Scientist: The target is an HMA domain-containing protein from a flowering plant, possibly just one domain of it, and the binder is a nanobody.

Target sequence: MSGRLCCMVLRLNIDCYGCFRKLRRTLLNMKEIETHLIEKQQCKVSVCGRLRPSDVAIKIRKKMNRRVEILEINEVEDEQTEQNQITSQ

Starting nanobody: DVQLVESGGGLVQPGGSLRLSCAASGFLESILVLSWFRQAPGKEREFIGAILLLIDKAYYADSEKGRFTISRDNSKNTLYLQMNSLRPEDTAVYYCAASRSNLYRDESKVNYWGQGTLVTVSS

Structure prediction before any mutation:
Amino acid sequence: MSGRLCCMVLRLNIDCYGCFRKLRRTLLNMKEIETHLIEKQQCKVSVCGRLRPSDVAIKIRKKMNRRVEILEINEVEDEQTEQNQITSQ
Amino acid sequence: DVQLVESGGGLVQPGGSLRLSCAASGFLESILVLSWFRQAPGKEREFIGAILLLIDKAYYADSEKGRFTISRDNSKNTLYLQMNSLRPEDTAVYYCAASRSNLYRDESKVNYWGQGTLVTVSS
């Protein structure tokens, strides 16, 4: 386990069938997104993973060709992250 | 449309242990966080810990690390709080909470509260 987990909530227009399917496909193809929840009626999507929020928002904006608003960012502690801290150099 | 019912509170001696339960029912699909808060007499309500449901991980207030454990039983929609090494200052009403926000430390983001269960720690 490495890196810090981040959960974020985005708002974007996903009120059509094709938009919903395209969003789901987009999220599933992003390896940094480990879990997601799409709330179609509220036009919200929640994602969690070892991700950079700005990068994720940009990728979704490009793929969906529409405005993406970041509603929340929550960087969480990873209580069991151990790195092999080999002394650098 | 979410109902939270706490149970398991009571009187316990200092150094003792107690496990609280919170039964969640209703429309849970949009809930991102299940959490525990408490309010001691004359004090503001404070965060104890939470489970972020999307990653199934528990996070705790710094002051409670090591003494309290949060877990849940997915098949029963039940959240637990195991409290060990209890002290008189742990005396409070304990609340289960549910939120549509991942900002789990922020009480203002809570959408649903239980009625609370009283824990009294005294000799």
């Amino acid at each position: 386990m490495s890196g810090r987990l981040c959960c974020m909530v985005l708002r974007l227009n996903i009120d059509c069938y094709g938009c919903f399917r395209k969003l789901r496909r987009t999220l599933l193809n992003m390896k940094e997104i480990e879990t997601h929840l799409i709330e179609k009626q509220q036009c919200k999507v929640s994602v969690c993973g070892r991700l950079r929020p700005s990068d994720v928002a940009i990728k979704i904006r490009k793929k969906m060709n529409r405005r993406v608003e970041i509603l929340e960012i929550n960087e969480v502690e990873d209580e069991q992250t151990e790195q092999n801290q080999i002394t650098s150099q | 449309d979410v109902q939270l019912v706490e149970s398991g509170g009571g009187l316990v001696q200092p150094g003792g242990s107690l496990r609280l339960s919170c039964a969640a029912s209703g429309f849970l699909e949009s809930i991102l966080v299940l959490s525990w808060f408490r309010q001691a007499p004359g004090k503001e309500r404070e965060f104890i810990g939470a489970i972020l449901l999307l990653i199934d991980k528990a996070y705790y207030a710094d002051s409670e690390k090591g003494r309290f454990t949060i877990s849940r039983d997915n098949s029963k929609n039940t959240l637990y709080l195991q409290m060990n090494s209890l002290r008189p200052e742990d005396t409070a009403v304990y609340y289960c909470a549910a939120s549509r926000s991942n900002l789990y430390r922020d009480e203002s983001k809570v959408n649903y509260w239980g009625q609370g269960t009283l824990v009294t720690v005294s000799s």

Where is the site?

Colleague: It covers a face of the target's strands and nearby loops. Every structure and binding change here is a computational prediction, not an observation. Numbering is sequential along each chain, with no antibody scheme.

In the nanobody's CDR1, Leu32 rests on target Ser46. In CDR2, Leu54 and Ile55 cover target Cys7, Ser46 and Cys48, while Lys57 and Tyr59 reach the loops. CDR3 residues 101 to 103 run alongside target Glu72 and Asn74.

Scientist: What do the nanobody changes Y59K and S101K do?

Colleague: They are predicted to weaken binding greatly, so the start remains the working design. Tyr59 lies against target Val76 and hydrogen-bonds to the Glu77 backbone, while Ser101 bonds to target Glu72. Lysines might seem suited to these acidic neighbours, but the candidate cannot be placed reliably, and neither change can be singled out.

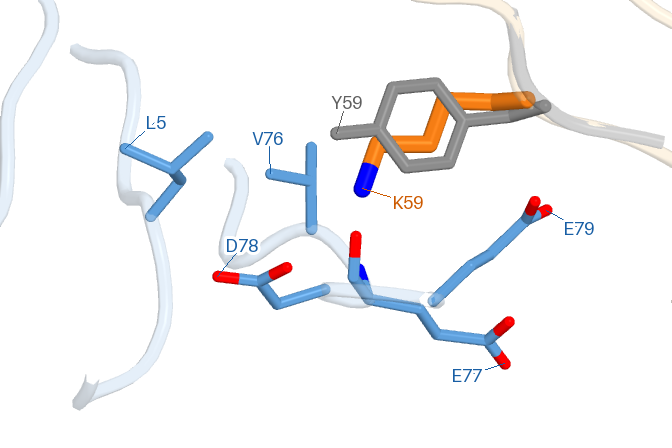
Y59K near target Val76 and Glu77, overlaid on the earlier pose, with the old side chain gray, the new one orange and target residues blue. Each close-up shows one of several predicted models, with close polar atoms joined by dashes; some don't hold up in repeat predictions, and the text doesn't count them.

Scientist: What about L54I with A58V?

Colleague: Predicted affinity is far lower. Leu54 sits against target Ser46 and Cys48, its backbone bonding to Thr35, while Ala58 only grazes target Glu79. No dependable pose emerges. Both replacements branch near the backbone, which may distort CDR2.

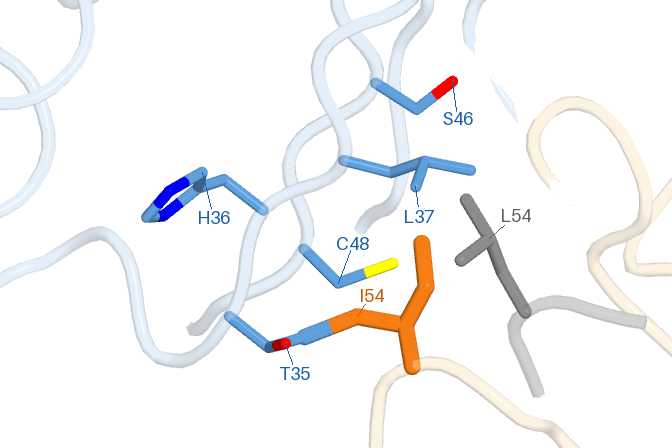
L54I beside target Thr35, Ser46 and Cys48.

Scientist: And I55T alone?

Colleague: The modelled interaction gets much weaker. Ile55 covers target Cys7 and Cys48, and with threonine the binding arrangement is uncertain. This sulfur-rich patch probably prefers the larger, nonpolar side chain.

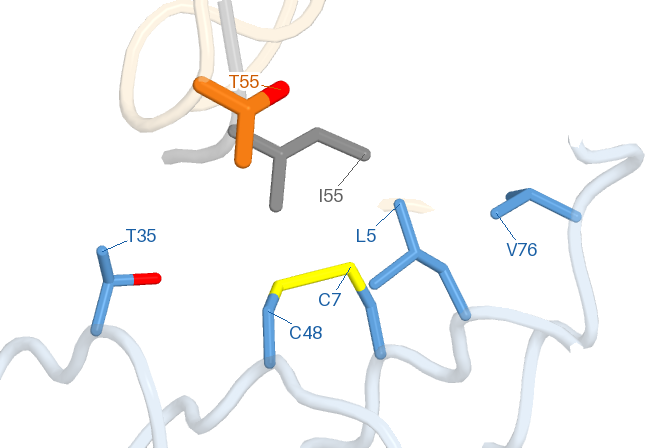
I55T overlaid on the earlier pose, near target Cys7 and Cys48.

Scientist: How does D56N fare?

Colleague: It is predicted to strengthen binding, and joins the working design. Neither residue keeps steady contact with the target, so contacts don't explain the gain. Removing a negative charge might ease the approach to the target's acidic tail.

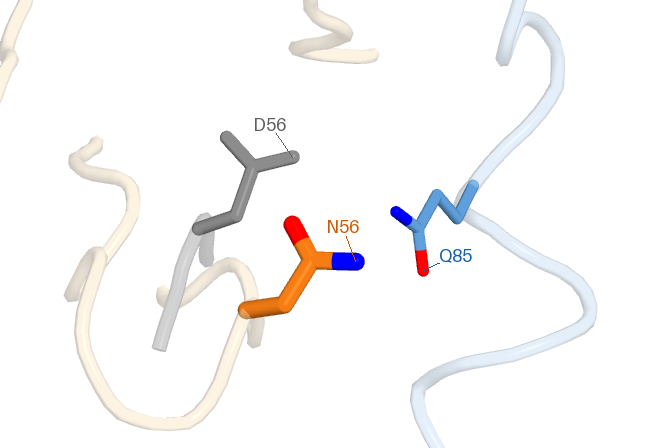
D56N with target Gln85.

Scientist: What happens with N56G and S101T?

Colleague: The pair is predicted to be very harmful. Asn56 has no steady partner, but Ser101 hydrogen-bonds to target Glu72. Glycine could loosen CDR2, or threonine's methyl could crowd that bond; there is no trustworthy pose to decide.

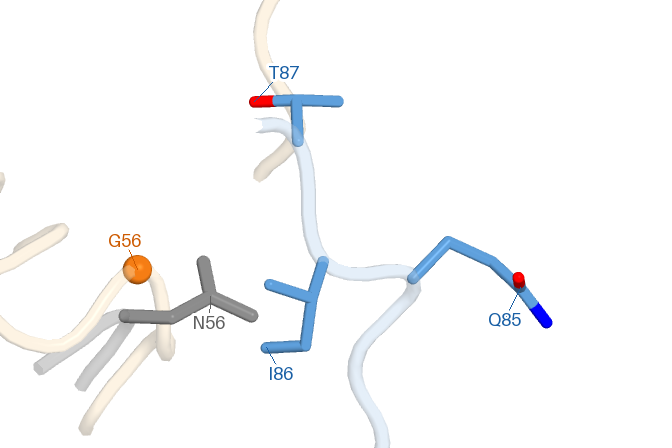
N56G with target Gln85, Ile86 and Thr87.

Scientist: And R100S with N102F?

Colleague: Predicted affinity is higher, and both changes are kept. Asn102 touches target Cys7 and Asn74; Phe102 also reaches Met8, Val9, Ser46 and Cys48, while retaining the backbone hydrogen bonds to Glu72 and Asn74. The nanobody shifts, so Ser30 bonds to target Glu39 and Leu54 meets target Leu37. Position 100 has no steady contact either way. A ring covering this largely nonpolar patch is the likely explanation, though the changes aren't separated.

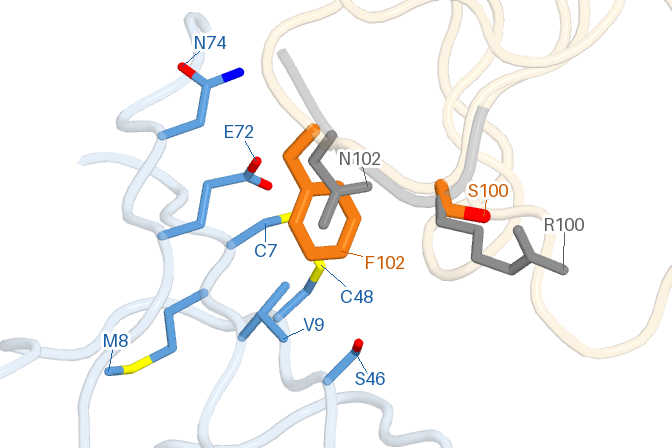
N102F and R100S, with target Cys7, Met8, Val9 and Cys48.

Scientist: What do S30R and F102Y give?

Colleague: A much weaker modelled interaction. The candidate has no clear placement. Arginine may be too long to replace Ser30's bond to target Glu39, or tyrosine's hydroxyl may fit poorly on the patch under Phe102.

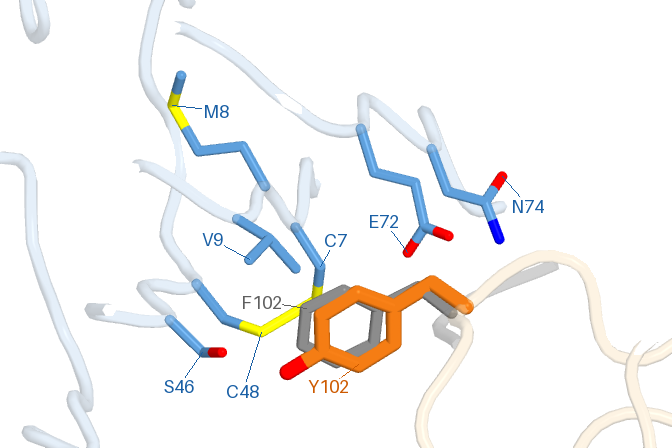
F102Y overlaid on the earlier pose, near target Cys7, Val9 and Cys48.

Scientist: How about E29F and Y104W?

Colleague: Predicted affinity falls sharply. Glu29 only brushes target Leu37, whereas Phe29 lies against Glu39. Tyr104 skims target Asn74, and Trp104 skims both that and Val76. The nanobody moves, losing Ser30's bond to target Glu39 and Lys57's contact with target Leu5, which may outweigh the new packing.

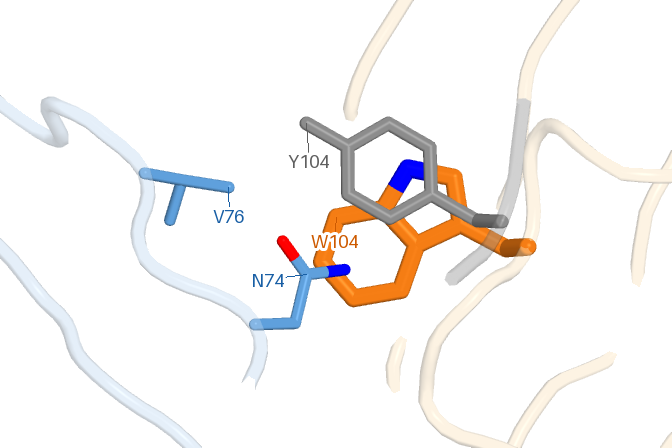
Y104W beside target Asn74 and Val76.

Scientist: And L52R with Y59F?

Colleague: They are predicted to weaken binding severely. Leu52 lightly touches target Cys7 and Val76, and Tyr59 rests on that same valine. The new arrangement is unresolved, but a charge beside nonpolar residues or the missing hydroxyl could be responsible.

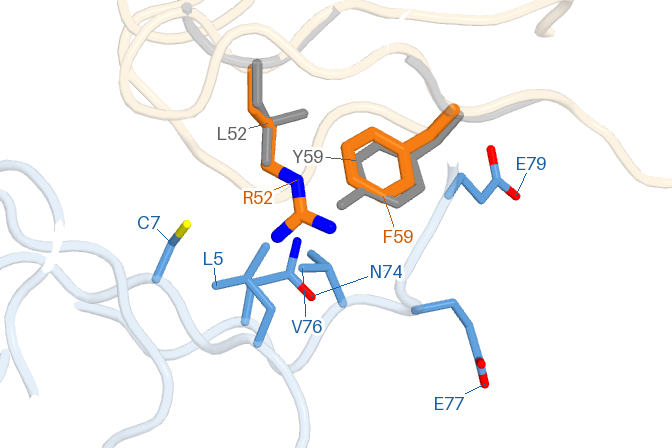
Y59F and L52R overlaid on the earlier pose, near target Cys7, Val76 and Glu77.

Scientist: What about L34M with the reversal N56D?

Colleague: Predicted affinity is about the same, so the working design stays. The pose shifts, but neither position steadily contacts the target before or after. Asparagine's earlier advantage may depend on the surrounding sequence.

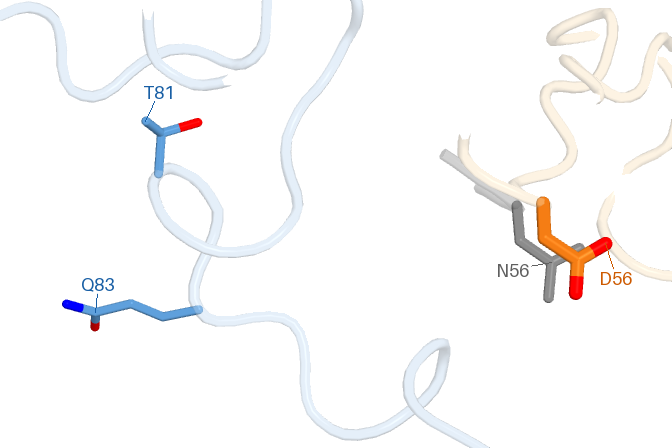
N56D with target Thr81 and Gln83.

Scientist: And N56D with E107P?

Colleague: That pair is predicted to be harmless, but isn't kept. Neither position has a steady target partner in either form. A shift adds packing between Leu54 and target Thr35, with no evident benefit.

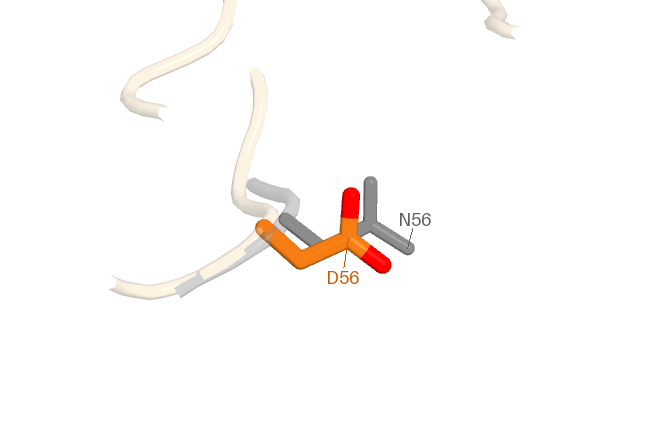
N56D with the old binder overlaid on the new pose and no target residue close enough to draw.

Scientist: What do K57Q and F102S do?

Colleague: The modelled interaction gets far weaker. Lys57 leans on target Leu5, and Phe102 spans the strand face. No reliable pose remains. Serine is probably too small to replace the ring, although glutamine may contribute.

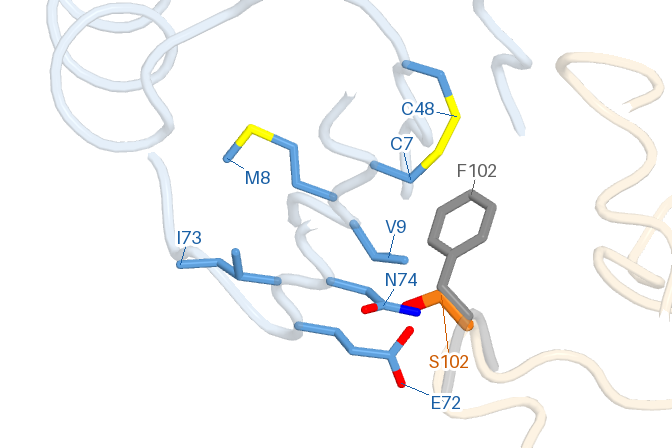
F102S overlaid on the earlier pose, near target Cys7, Val9 and Cys48.

Scientist: And L34M by itself?

Colleague: Predicted binding is essentially unchanged, and Leu34 stays. Neither side chain steadily touches the target. This suggests that N56D is also roughly neutral when paired with it.

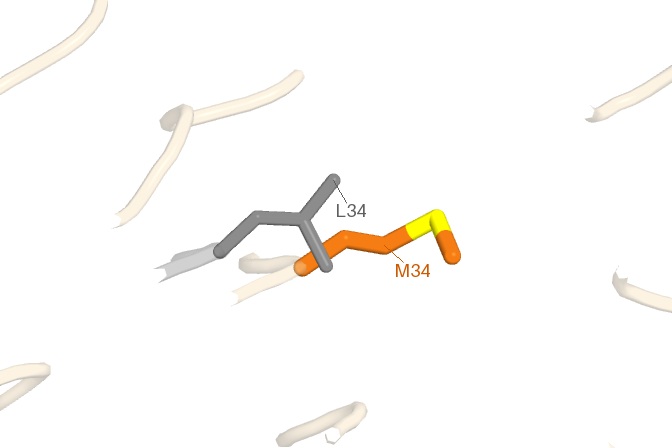
L34M, with no target residue close enough to draw.

Scientist: How do V33T and K57R fare?

Colleague: They are predicted to be helpful, and both enter the working design. Arg57 keeps lysine's contact with target Leu5 and adds a hydrogen bond to the Asp78 backbone, despite nearing the target's similarly charged Arg50. The pose shifts, bringing Leu54 against target His36. Arginine's reach and extra donors may explain the gain, but position 33, without steady contact in either form, could act indirectly.

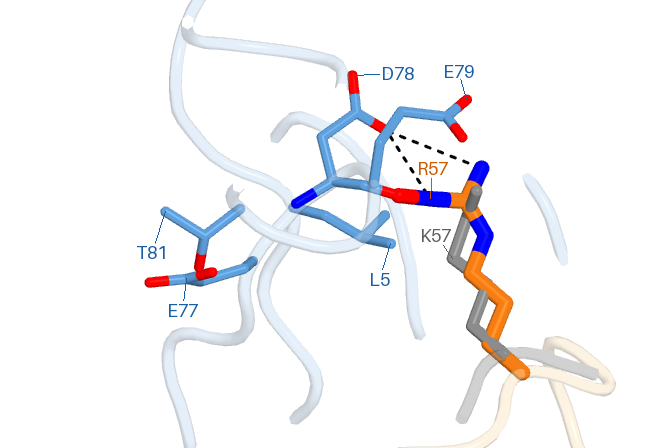
K57R beside target Leu5 and Asp78.

Scientist: What about L32F with Y104N?

Colleague: Predicted affinity is much lower. Leu32 rests on target Ser46, while Tyr104 just grazes target Asn74 and Val76. Phenylalanine may crowd its spot, or tyrosine may help shape CDR3; the candidate's placement is too uncertain to tell.

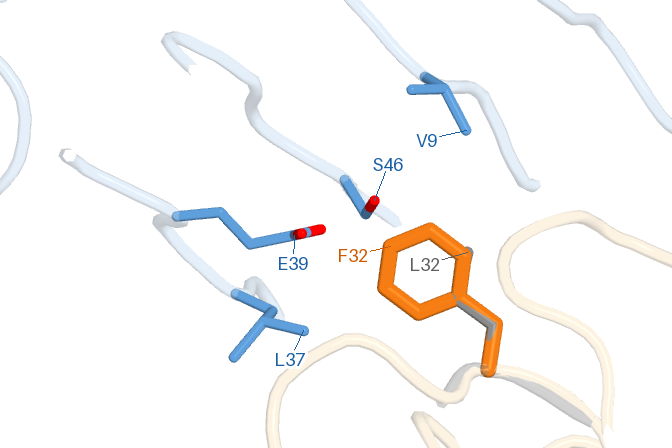
L32F overlaid on the earlier pose, near target Leu37 and Ser46.

Scientist: And L54Q with F102T?

Colleague: They are predicted to be strongly harmful. Leu54 now covers target Thr35, His36 and Leu37, and shares target Ser46 and Cys48 with Phe102. No convincing pose results, plausibly because both replacements put polar groups where nonpolar packing is needed.

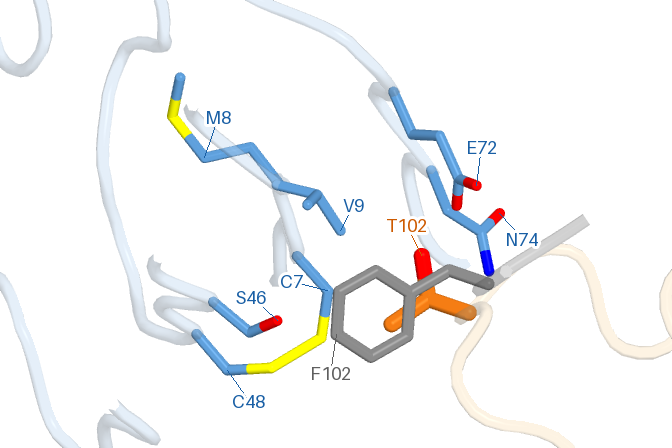
F102T beside target Cys7, Val9, Ser46 and Cys48.

Scientist: What happens with L32A and Y59M?

Colleague: The modelled interaction weakens greatly. Ala32 loses leucine's contact with target Ser46. Met59 still lies against target Val76 and Glu77, but lacks tyrosine's bond to the Glu77 backbone. As the nanobody shifts, Leu54 loses its bond to target Thr35 and its contact with Leu37, and Phe102 leaves target Met8. The two outer positions may help hold the centre in place.

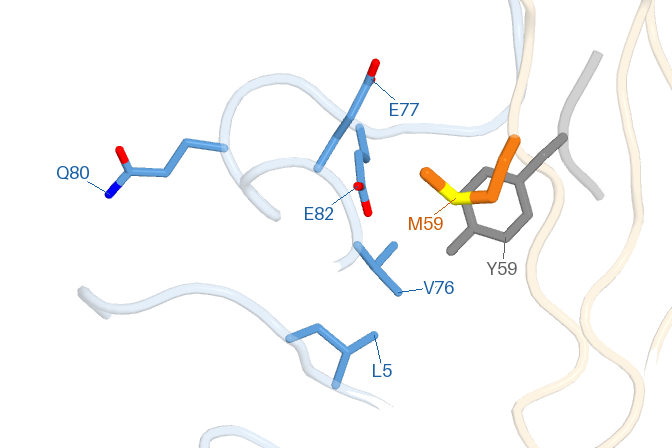
Y59M beside target Val76 and Glu77.

Scientist: And F102Y with Y104N?

Colleague: This candidate is predicted to bind far more weakly. It alters Phe102's broad contact and Tyr104's glancing one, and cannot be positioned with confidence. Both candidates with Tyr102 fare badly, suggesting an unwelcome hydroxyl, but so do both with Asn104.

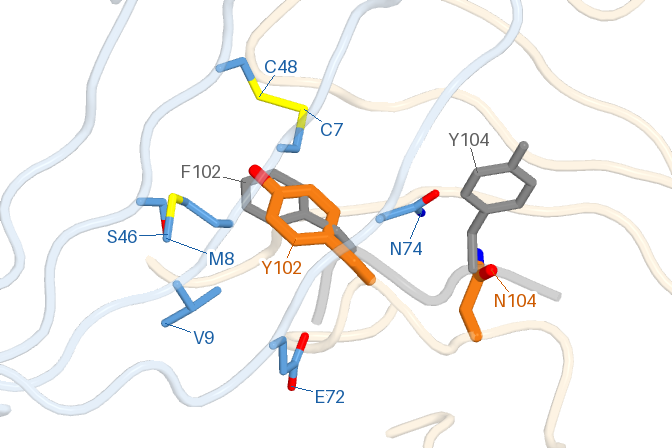
F102Y and Y104N, with target Cys7, Cys48, Glu72 and Asn74.

Scientist: Which design is best overall?

Colleague: The one carrying V33T, D56N, K57R, R100S and N102F. Its predicted affinity is far higher than the start's, and its interface is modelled with confidence.

Its sequence: DVQLVESGGGLVQPGGSLRLSCAASGFLESILTLSWFRQAPGKEREFIGAILLLINRAYYADSEKGRFTISRDNSKNTLYLQMNSLRPEDTAVYYCAASSSFLYRDESKVNYWGQGTLVTVSS

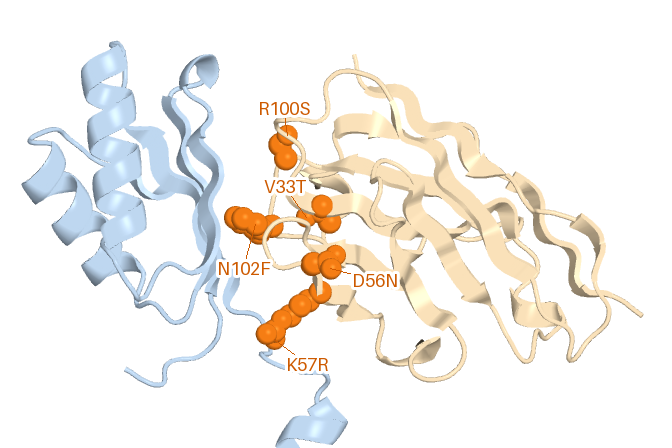
The final complex, with the target pale blue, the binder pale orange and side chains differing from the start as orange spheres.

Scientist: So what does this target want from a binder?

Colleague: The predictions favor nonpolar cover over the strand face around target Cys7, Val9, Leu37 and Cys48, supplied by the nanobody's aromatic Phe102 and aliphatic Leu54 and Ile55. Beside them, Leu32 meets target Ser46, and Leu103 meets target Glu72 and Asn74. The backbones of Leu54 and Phe102 add anchoring hydrogen bonds.

Around that centre, they favor hydrogen-bonding side chains: small Ser30 and Ser101 for target Glu39 and Glu72, and longer Arg57 and Tyr59 for the target backbone at Asp78 and Glu77. Nanobody positions 34 and 107 appear more tolerant.

They disfavor threonine at nanobody position 55. With less certainty, because the changes come in pairs, they also argue against polar replacements at 54 or 102, resizing Leu32, enlarging the two serines, and giving up Tyr59's hydroxyl.